# Reading a Binder Interface on RuvA, One Mutation at a Time

The surface covered here is a patch of RuvA, the Holliday junction branch migration complex subunit from a Syntrophobacterales bacterium. Helices and loops meet in it, so greasy side chains sit beside polar ones and stretches of exposed backbone. RuvA is best known for helping to move the branch point of Holliday junctions during DNA recombination and repair. The binder is a small helical protein of 78 residues.

Target sequence: MIASLKGVLLHKSTNHIVVDVHGVGYGVIVPLGTFYNLPDIGGDVALVIHTQVAQDSVKLLGFLDHREKDLFRMLISISGIGPKLAINILSGISPEHLSGAISGGDLGRLVGIPGVGKKTAERMIFELKDKITTVISVETPAGDPDTMVKEDALSALINLGYKNTVAKDAIDRVYAERGGDVTLEALLPESLKILSG

Starting binder sequence: SKRKKIIKEAFKDLKKAVKNRDLELMLNLLSFLAYQGDDDAFMLKKKMQPFISEEDLEENEEEMFEQMEEFLEFVENQ

This is the structural model for those sequences.
Amino acid sequence: MIASLKGVLLHKSTNHIVVDVHGVGYGVIVPLGTFYNLPDIGGDVALVIHTQVAQDSVKLLGFLDHREKDLFRMLISISGIGPKLAINILSGISPEHLSGAISGGDLGRLVGIPGVGKKTAERMIFELKDKITTVISVETPAGDPDTMVKEDALSALINLGYKNTVAKDAIDRVYAERGGDVTLEALLPESLKILSG
Amino acid sequence: SKRKKIIKEAFKDLKKAVKNRDLELMLNLLSFLAYQGDDDAFMLKKKMQPFISEEDLEENEEEMFEQMEEFLEFVENQ
């Protein structure tokens, strides 16, 4: 099995890449967040790899770190979640927010993920609730948790009747003033102050 | 900014996915764009949520492509 790759990015095509390792080109499938944060062609890349073997195929799935790979492995252990759906889940939500949704039993957040129905979301919560905290710390993540907090705040402001553009500008202004480490409980009141002024 | 550049690239790929009628990639790019904070993508994702929550996505495929095509026209004509 291939467990990691370190080489030069040879080719990019939406969530599919080729990594050149000393003259060998490895085709790798990655989550969308990883894909859009890769360097330009010719840049150095280092990926943690899951080797997916089937009777008629071998696929390399690539992740930024072992935390993301371990989460992928947990997802594919669930009936109804294959490797493709698991990559798609990790493309639409950060590991930290996914962990929070599972550990908190947030069925609505999980059902919002493309391809995840109520039964699958219930299985995710039931099977992973106790396991997911062993892989993902819910403390100050290095990733981009701000997008999920912004999404929750924006939805709340829209439900209160504010226009999307105005609400987003207020949210962005609060983030700029506070340096990016903002909870929903702080973000929403401060955004409302800007909007009401 | 880096986020705005990523959003622009993802919208380009979304147009390709719609043209190629790649339903799964289309929905994943919409979810990704909403996650990145694009207001219009967020609102469309909310509107399509009943269709997205189905485990058999193909039952509503034509309706989802129609809504996505209208959305892309709206975004281009703003």

The greasy heart of the patch is the target's L32 and Y36, with P114 on a nearby loop. Around them lie polar or charged residues, T14, N37, K84 and N88, and the exposed backbone of V111 and G112. The starting binder faces this patch with three helices. On helix 1, I6, E9 and A10 rest against Y36, while D13 hydrogen-bonds to T14 and Y36. Helix 2 contributes most: F32 sits against L32, G33 and Y36, L25 meets T14, L27 and S31 touch P114, and E24 forms a salt bridge with K84. Helix 3 reaches the backbone around V111 and G112.

The structures and the effects described here are all computed, not measured; they are plausible but untested.

Each mutant below starts from the best design so far, which changes only when a mutant is predicted to bind better.

## 1. E to L at position 24, Q to Y at position 49, S to Y at position 53

This mutant changes one residue on helix 2 and two on helix 3. Predicted affinity falls, so the starting design remains the best design so far. Before the change, E24 pairs with the target's K84, and Q49 and S53 both hydrogen-bond to the backbone of V111. Afterwards, L24 has only a faint contact with N88. Y49 gains a broad contact with V111, G112, I158 and N164 and a hydrogen bond to the backbone of G108, while Y53 rests on V111. Elsewhere, K2 loses its hydrogen bond to N37. Losing the charge pair with K84 is a plausible cost, but the three mutations come together and none can be singled out.

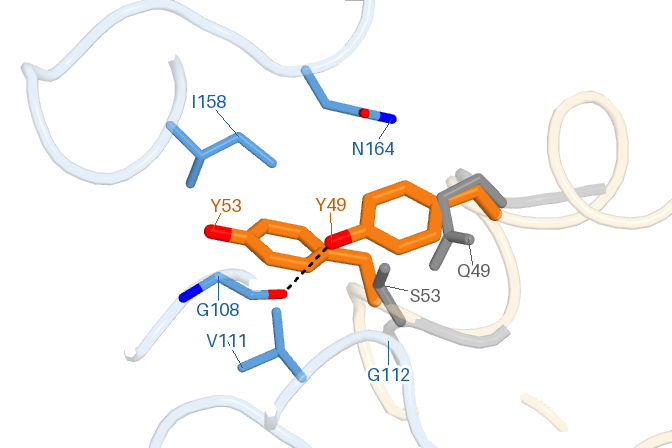
Q to Y at position 49 and S to Y at position 53, near the target's G108, V111, G112, I158 and N164, with the old side chains in gray, the new ones in orange and the target's residues in blue. These views use one predicted model apiece and draw its polar contacts as dashes; the text goes by what most predictions agree on, which may be fewer bonds.

## 2. I to Q at position 6, D to V at position 13, E to Y at position 55

Two of these mutations are on helix 1 and the third is in a loop. Together they are predicted to weaken binding by a large margin, and the best design so far is unchanged. In that design, I6 lies against the target's Y36, D13 hydrogen-bonds to T14 and Y36, and E55 touches G117 and hydrogen-bonds to T120. The model does not settle on a trustworthy placement for the mutant, so its new contacts cannot be read. One inference is that helix 1 suffers from a polar residue in a greasy spot and a greasy one in a polar spot, though the trio does not show which mutation matters most.

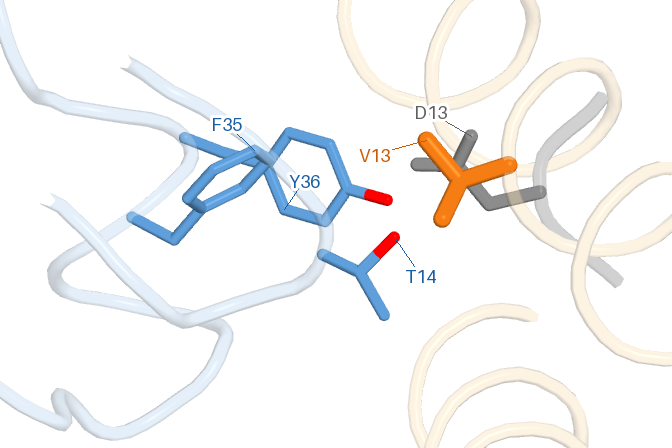
D to V at position 13, beside the target's T14, F35 and Y36.

## 3. S to A at position 31, F to M at position 42, Q to L at position 49

This mutant alters one residue on helix 2 and two on helix 3. Computed binding goes up, and the mutant becomes the best design so far. S31 touches the target's P114, and A31 still does. F42 leaves I158, and M42 finds no lasting partner. Q49 gives up its hydrogen bond to the backbone of V111, and L49 only grazes V111 and G112. Meanwhile Y35 gains a hydrogen bond to H97, and K45 settles against G112. Alanine may suit P114 better than serine because it is less polar, but the contacts do not explain the whole gain, and the credit belongs to the three mutations jointly.

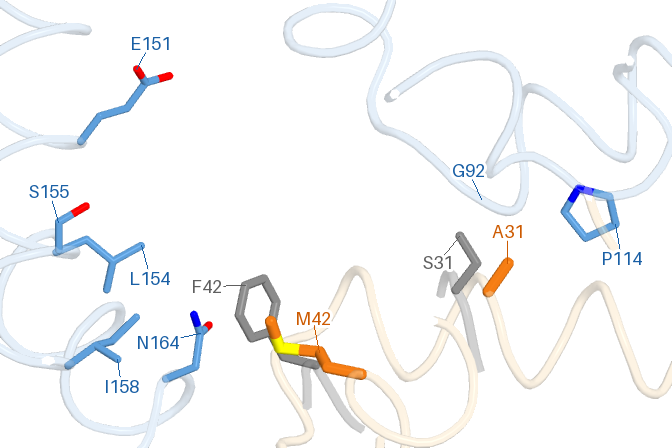
S to A at position 31 and F to M at position 42, with the target's G92, P114, E151, L154, S155, I158 and N164.

## 4. N to V at position 28, F to I at position 32, K to R at position 45

Here two helix 2 residues and one helix 3 residue change at once. Predicted affinity drops sharply, and the best design so far stays in place. In it, N28 hydrogen-bonds to the target's N88, F32 covers L32, G33 and Y36, and K45 hydrogen-bonds to the backbone of G112. The mutant has no reliably modelled position on the target, so there are no new contacts to compare. Isoleucine lacks the aromatic ring of F32, which may be part of the problem, but this trio alone cannot prove it.

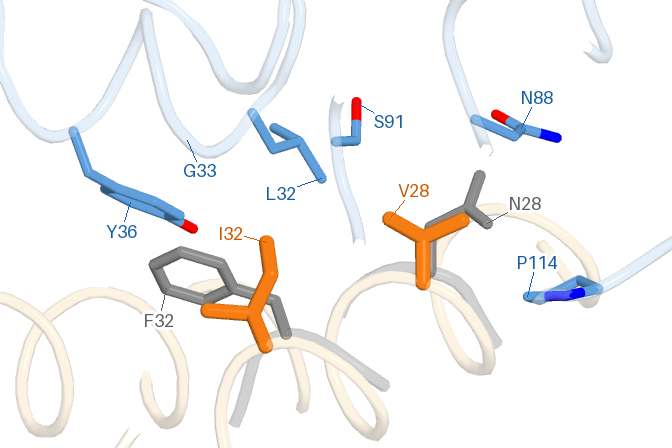
F to I at position 32 and N to V at position 28, near the target's L32, G33, Y36, N88, S91 and P114.

## 5. F to M at position 32

A single mutation now tests the center of helix 2. It is predicted to weaken binding greatly, so it is not carried forward. F32 lies against the target's L32, G33 and Y36; M32 keeps L32 and Y36 but loses G33. Farther along, K45 lets go of G112 and I52 of P114. Methionine is greasy and fairly large, so the likely missing feature is the aromatic ring.

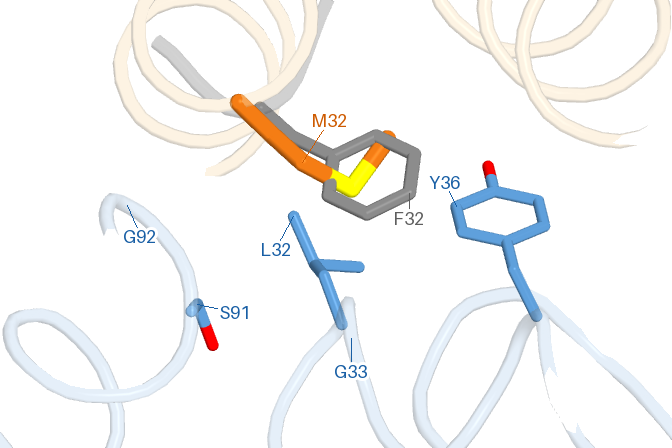
F to M at position 32, with the target's L32, G33, Y36, S91 and G92.

## 6. A to V at position 31

This mutant enlarges a small side chain on helix 2. Computed binding is essentially unchanged, and the best design so far keeps A31. Both residues touch the target's P114, and V31 also reaches G92. At the same time, K45 loses its hydrogen bond to the backbone of G112. Valine is only slightly larger than alanine and just as nonpolar, which probably explains why the spot accepts it.

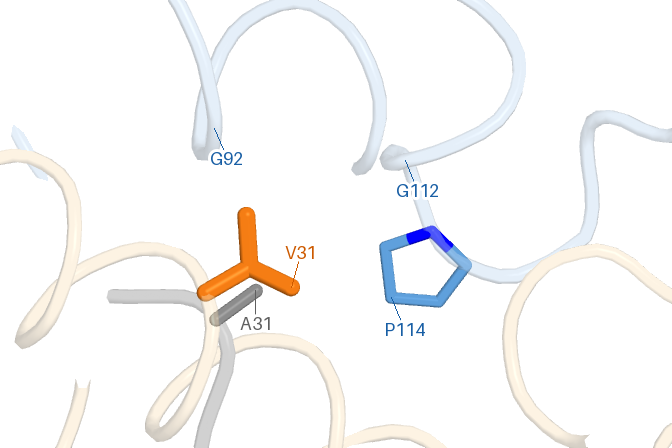
A to V at position 31, near the target's G92, G112 and P114.

## 7. F to A at position 32

The mutation returns to the center of helix 2, this time removing nearly the whole side chain. The mutant is predicted to bind far worse, and F32 stays. Where F32 covers the target's L32, G33 and Y36, A32 merely brushes L32 and S91. Its neighbor Y35 also loses its contacts with G92 and I93 and its hydrogen bond to H97. The simplest inference is that alanine is too small to cover this greasy patch.

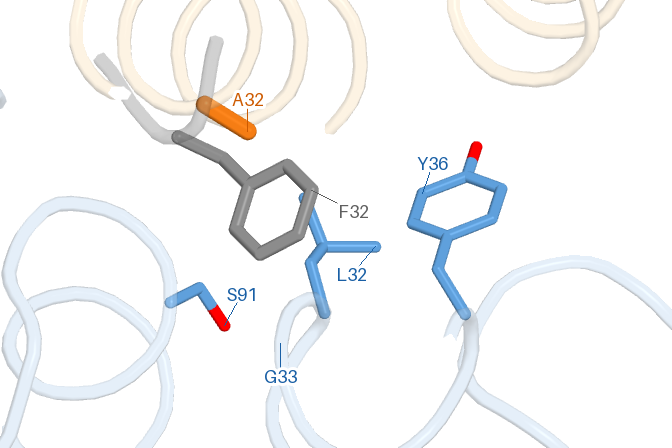
F to A at position 32, with the target's L32, G33, Y36 and S91.

## 8. E to Y at position 55

This loop mutation, seen earlier as part of a trio, is now made alone. Predicted affinity falls, though not drastically, and the best design so far holds. E55 hydrogen-bonds to the target's T120, while Y55 has no lasting contact. Other losses follow: Y35 gives up its hydrogen bond to H97, K45 its contact with G112, and I52 its contact with P114. Tyrosine is bulkier than glutamate and carries no charge, so it may simply be a poor replacement in this loop.

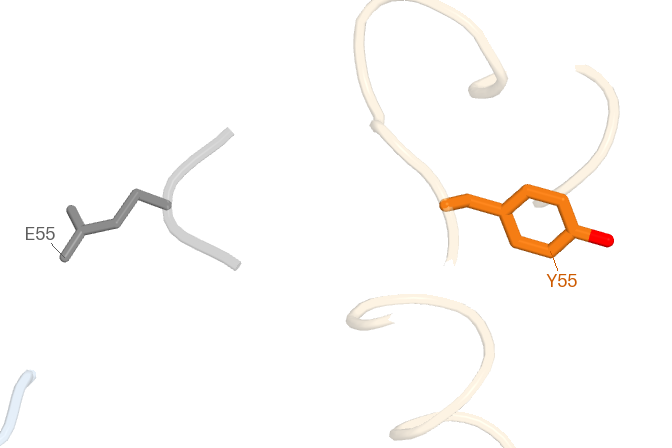
E to Y at position 55, where no target residue is close enough to be drawn.

## 9. L to V at position 25

This mutant trims a greasy side chain on helix 2. It is predicted to bind worse, so L25 is kept. L25 rests on the target's T14, whereas V25 hardly reaches it. The binder's L29 picks up a contact with T14, but Y35 loses its hydrogen bond to H97. Valine is shorter than leucine, which probably leaves this edge less well covered.

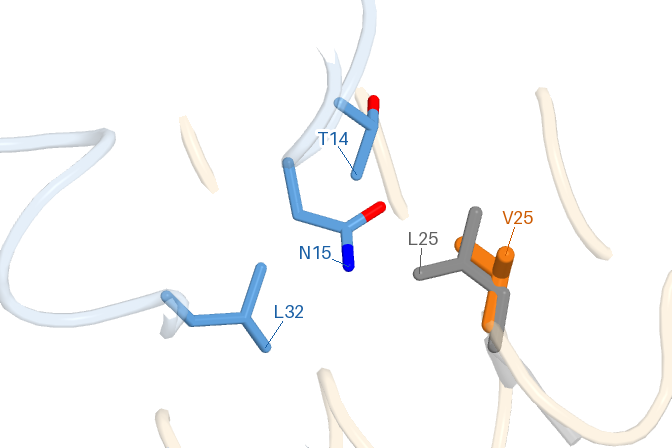
L to V at position 25, beside the target's T14, N15 and L32.

## 10. N to V at position 28

Another member of an earlier trio is tested alone, swapping a polar residue for a greasy one. Computed binding barely moves, and the best design so far does not change. N28 hydrogen-bonds to the target's N88 and lies against it. V28 loses the hydrogen bond but keeps the contact and adds L32, while L29 gains T14. Greasy contact may make up for the lost polar one.

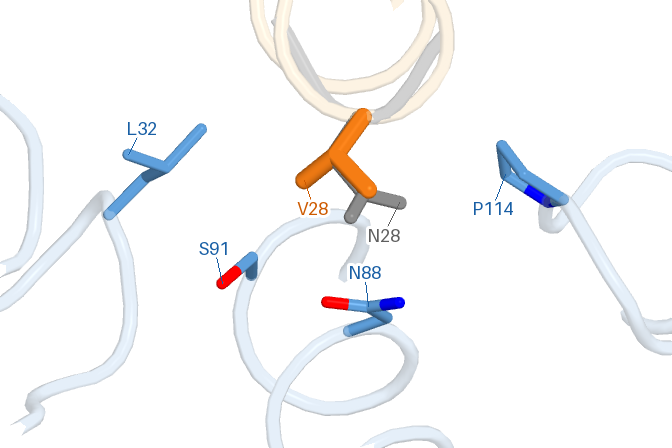
N to V at position 28, near the target's L32, N88, S91 and P114.

## 11. Y to D at position 35

This mutation replaces a large aromatic residue on helix 2 with a small, negatively charged one. The mutant is predicted to strengthen binding and becomes the best design so far. Y35 lies against the target's G92, I93, S94 and H97 and hydrogen-bonds to S94 and H97. D35 keeps I93 and H97, hydrogen-bonds to H97 and to the backbone of S94, and forms a salt bridge with R109. Pairing a negative charge with the positive R109 is the likely advantage.

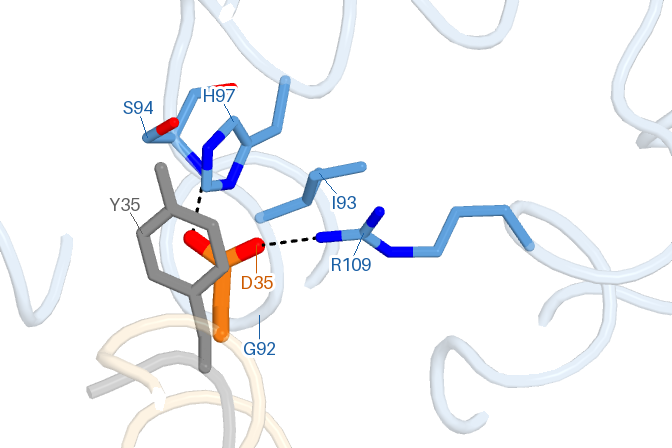
Y to D at position 35, with the target's G92, I93, S94, H97 and R109.

## 12. K to E at position 4, K to Y at position 45, E to K at position 70

These mutations fall on helices 1, 3 and 4. Predicted affinity stays about level, and the best design so far is retained. Positions 4 and 70 have no lasting target contact before or after. K45 rests on the target's G112; Y45 does too, and adds hydrogen bonds to R109 and to the backbone of G112. I52 and S53 also gain contacts, with G112 and V111. Why these gains bring no predicted benefit is not clear from the contacts.

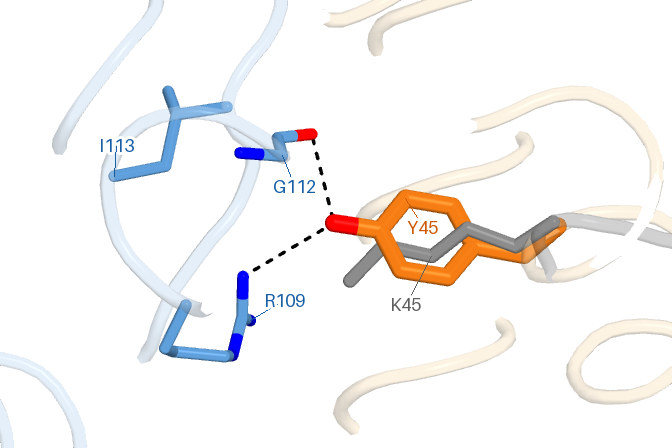
K to Y at position 45, near the target's R109, G112 and I113.

## 13. N to L at position 28

Position 28 now receives a larger greasy side chain. Computed binding holds steady, and N28 remains. N28 hydrogen-bonds to the target's N88; L28 instead lies against L32, N88 and S91. L49 gains V111, but E24 loses its hydrogen bond to N88, and A31 pulls away from G92 and P114. As with valine, greasy contact may offset the polar contact that is lost.

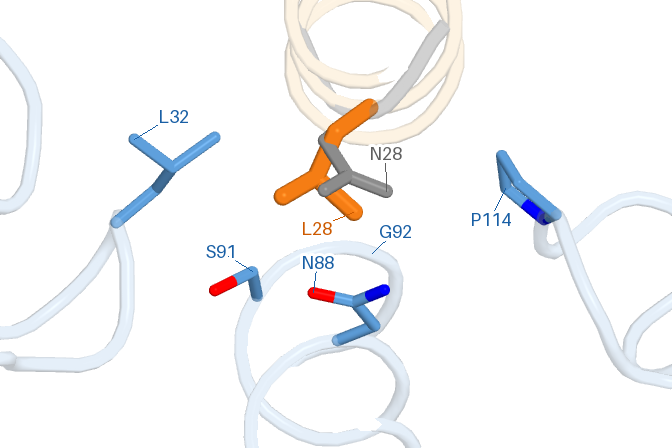
N to L at position 28, with the target's L32, N88, S91, G92 and P114.

## 14. E to Q at position 9

This helix 1 mutation removes a negative charge while hardly changing the side chain's size. It has almost no effect on predicted affinity, and the best design so far keeps E9. Both E9 and Q9 rest against the target's Y36. The contact probably depends little on charge.

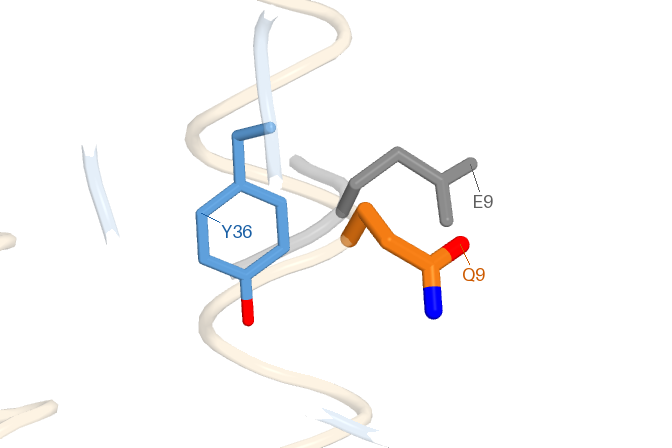
E to Q at position 9, beside the target's Y36.

## 15. S to A at position 53

The mutation takes a hydroxyl group off helix 3. The mutant is predicted to bind about as well as before, so S53 stays. In the best design so far, S53 only skims the target's V111 and G117, and A53 skims V111 alone. With so little contact to lose, a neutral result is unsurprising.

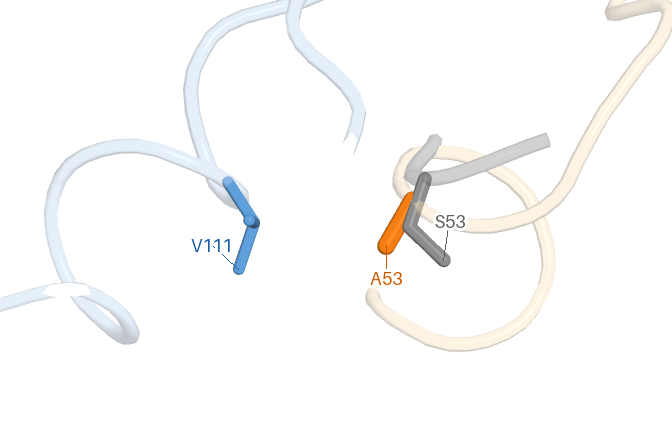
S to A at position 53, near the target's V111.

## 16. K to E at position 16, M to F at position 68, E to K at position 70

One mutation here is on helix 1 and two are on helix 4. Together they leave computed binding roughly where it was, and none is carried forward. None of the three positions has a lasting target contact, before or after. Even the two charge reversals have no visible effect, probably because they lie away from the interface.

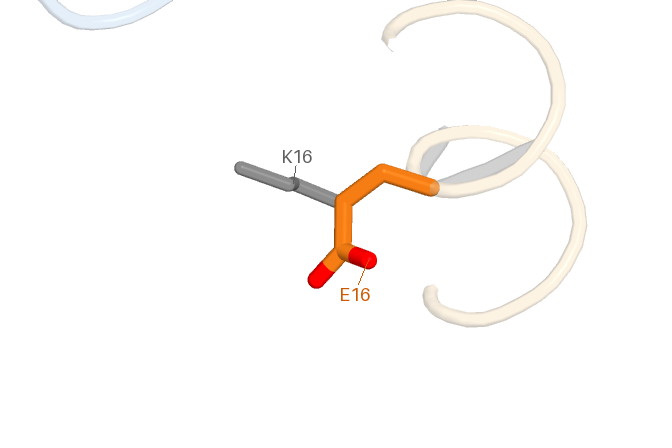
K to E at position 16, where no target residue is close enough to be drawn.

## 17. L to Y at position 27

This mutant puts a larger, aromatic side chain on helix 2. It is predicted to weaken binding, so L27 is kept. Both L27 and Y27 lie against the target's P114, so the listed contacts do not explain the loss. Tyrosine's extra bulk or its polar hydroxyl may fit less well here.

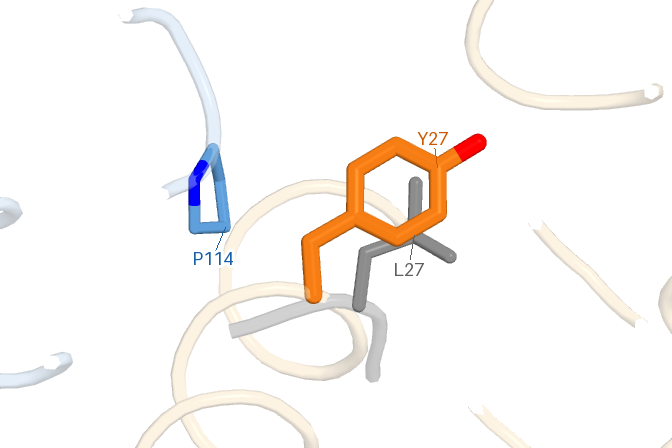
L to Y at position 27, beside the target's P114.

## 18. K to Y at position 45

The helix 3 mutation from an earlier trio is made alone. Predicted affinity is again about the same, and the best design so far remains as it was. K45 touches the target's G112, while Y45 also hydrogen-bonds to R109 and to the backbone of G112. R109 already pairs with D35, so a further partner may add little.

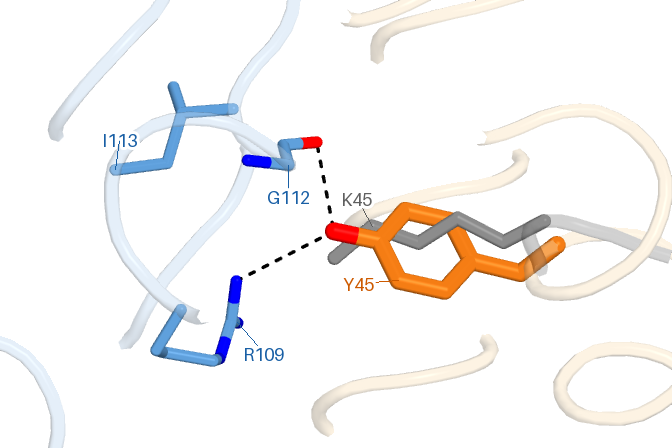
K to Y at position 45, with the target's R109, G112 and I113.

## The final design

The overall best is the mutant with D at position 35, which also carries A31, M42 and L49. Its predicted affinity is far above that of the starting design.

Final binder sequence: SKRKKIIKEAFKDLKKAVKNRDLELMLNLLAFLADQGDDDAMMLKKKMLPFISEEDLEENEEEMFEQMEEFLEFVENQ

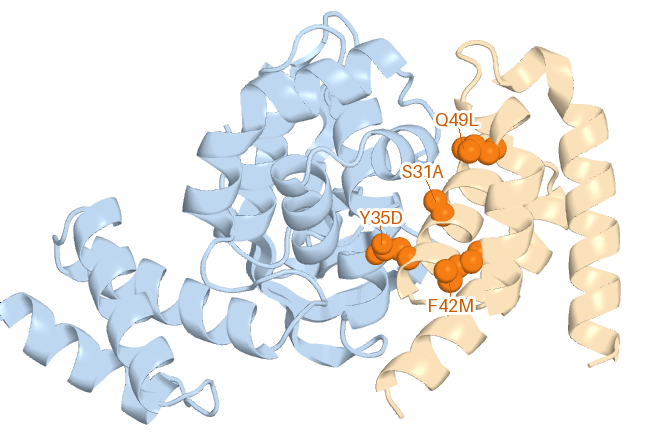
The whole final complex, with the target in pale blue, the binder in pale orange and the side chains that differ from the start as orange spheres.

## What this target wants from a binder

The predictions favor a helix 2 that covers the target's L32, G33 and Y36 with an aromatic side chain. Position 32 is the clearest case: methionine and alanine each cost a great deal alone, and isoleucine appears in a trio that fails just as badly. Leucine is preferred at position 25 against T14, where valine is too short, and at position 27 against P114, where tyrosine does worse.

At position 35, a negative charge suits the surroundings of R109 and H97 better than tyrosine does. Position 31, next to P114, accepts alanine or valine equally well; alanine's advantage over serine is less certain, because it arrived with two other mutations.

Some contacts look replaceable. Position 28 takes asparagine, valine or leucine, position 45 lysine or tyrosine, position 9 glutamate or glutamine, and position 53 serine or alanine. A new hydrogen bond is therefore no guarantee of a predicted gain.

What to avoid is a small or non-aromatic residue at position 32, and tyrosine in place of E55. It also seems prudent to keep I6 and D13 facing Y36 and T14, and E24 facing K84, though these were changed only in groups and their separate weights are unknown. The changes tried at positions 4, 16, 68 and 70, away from the interface, make little predicted difference.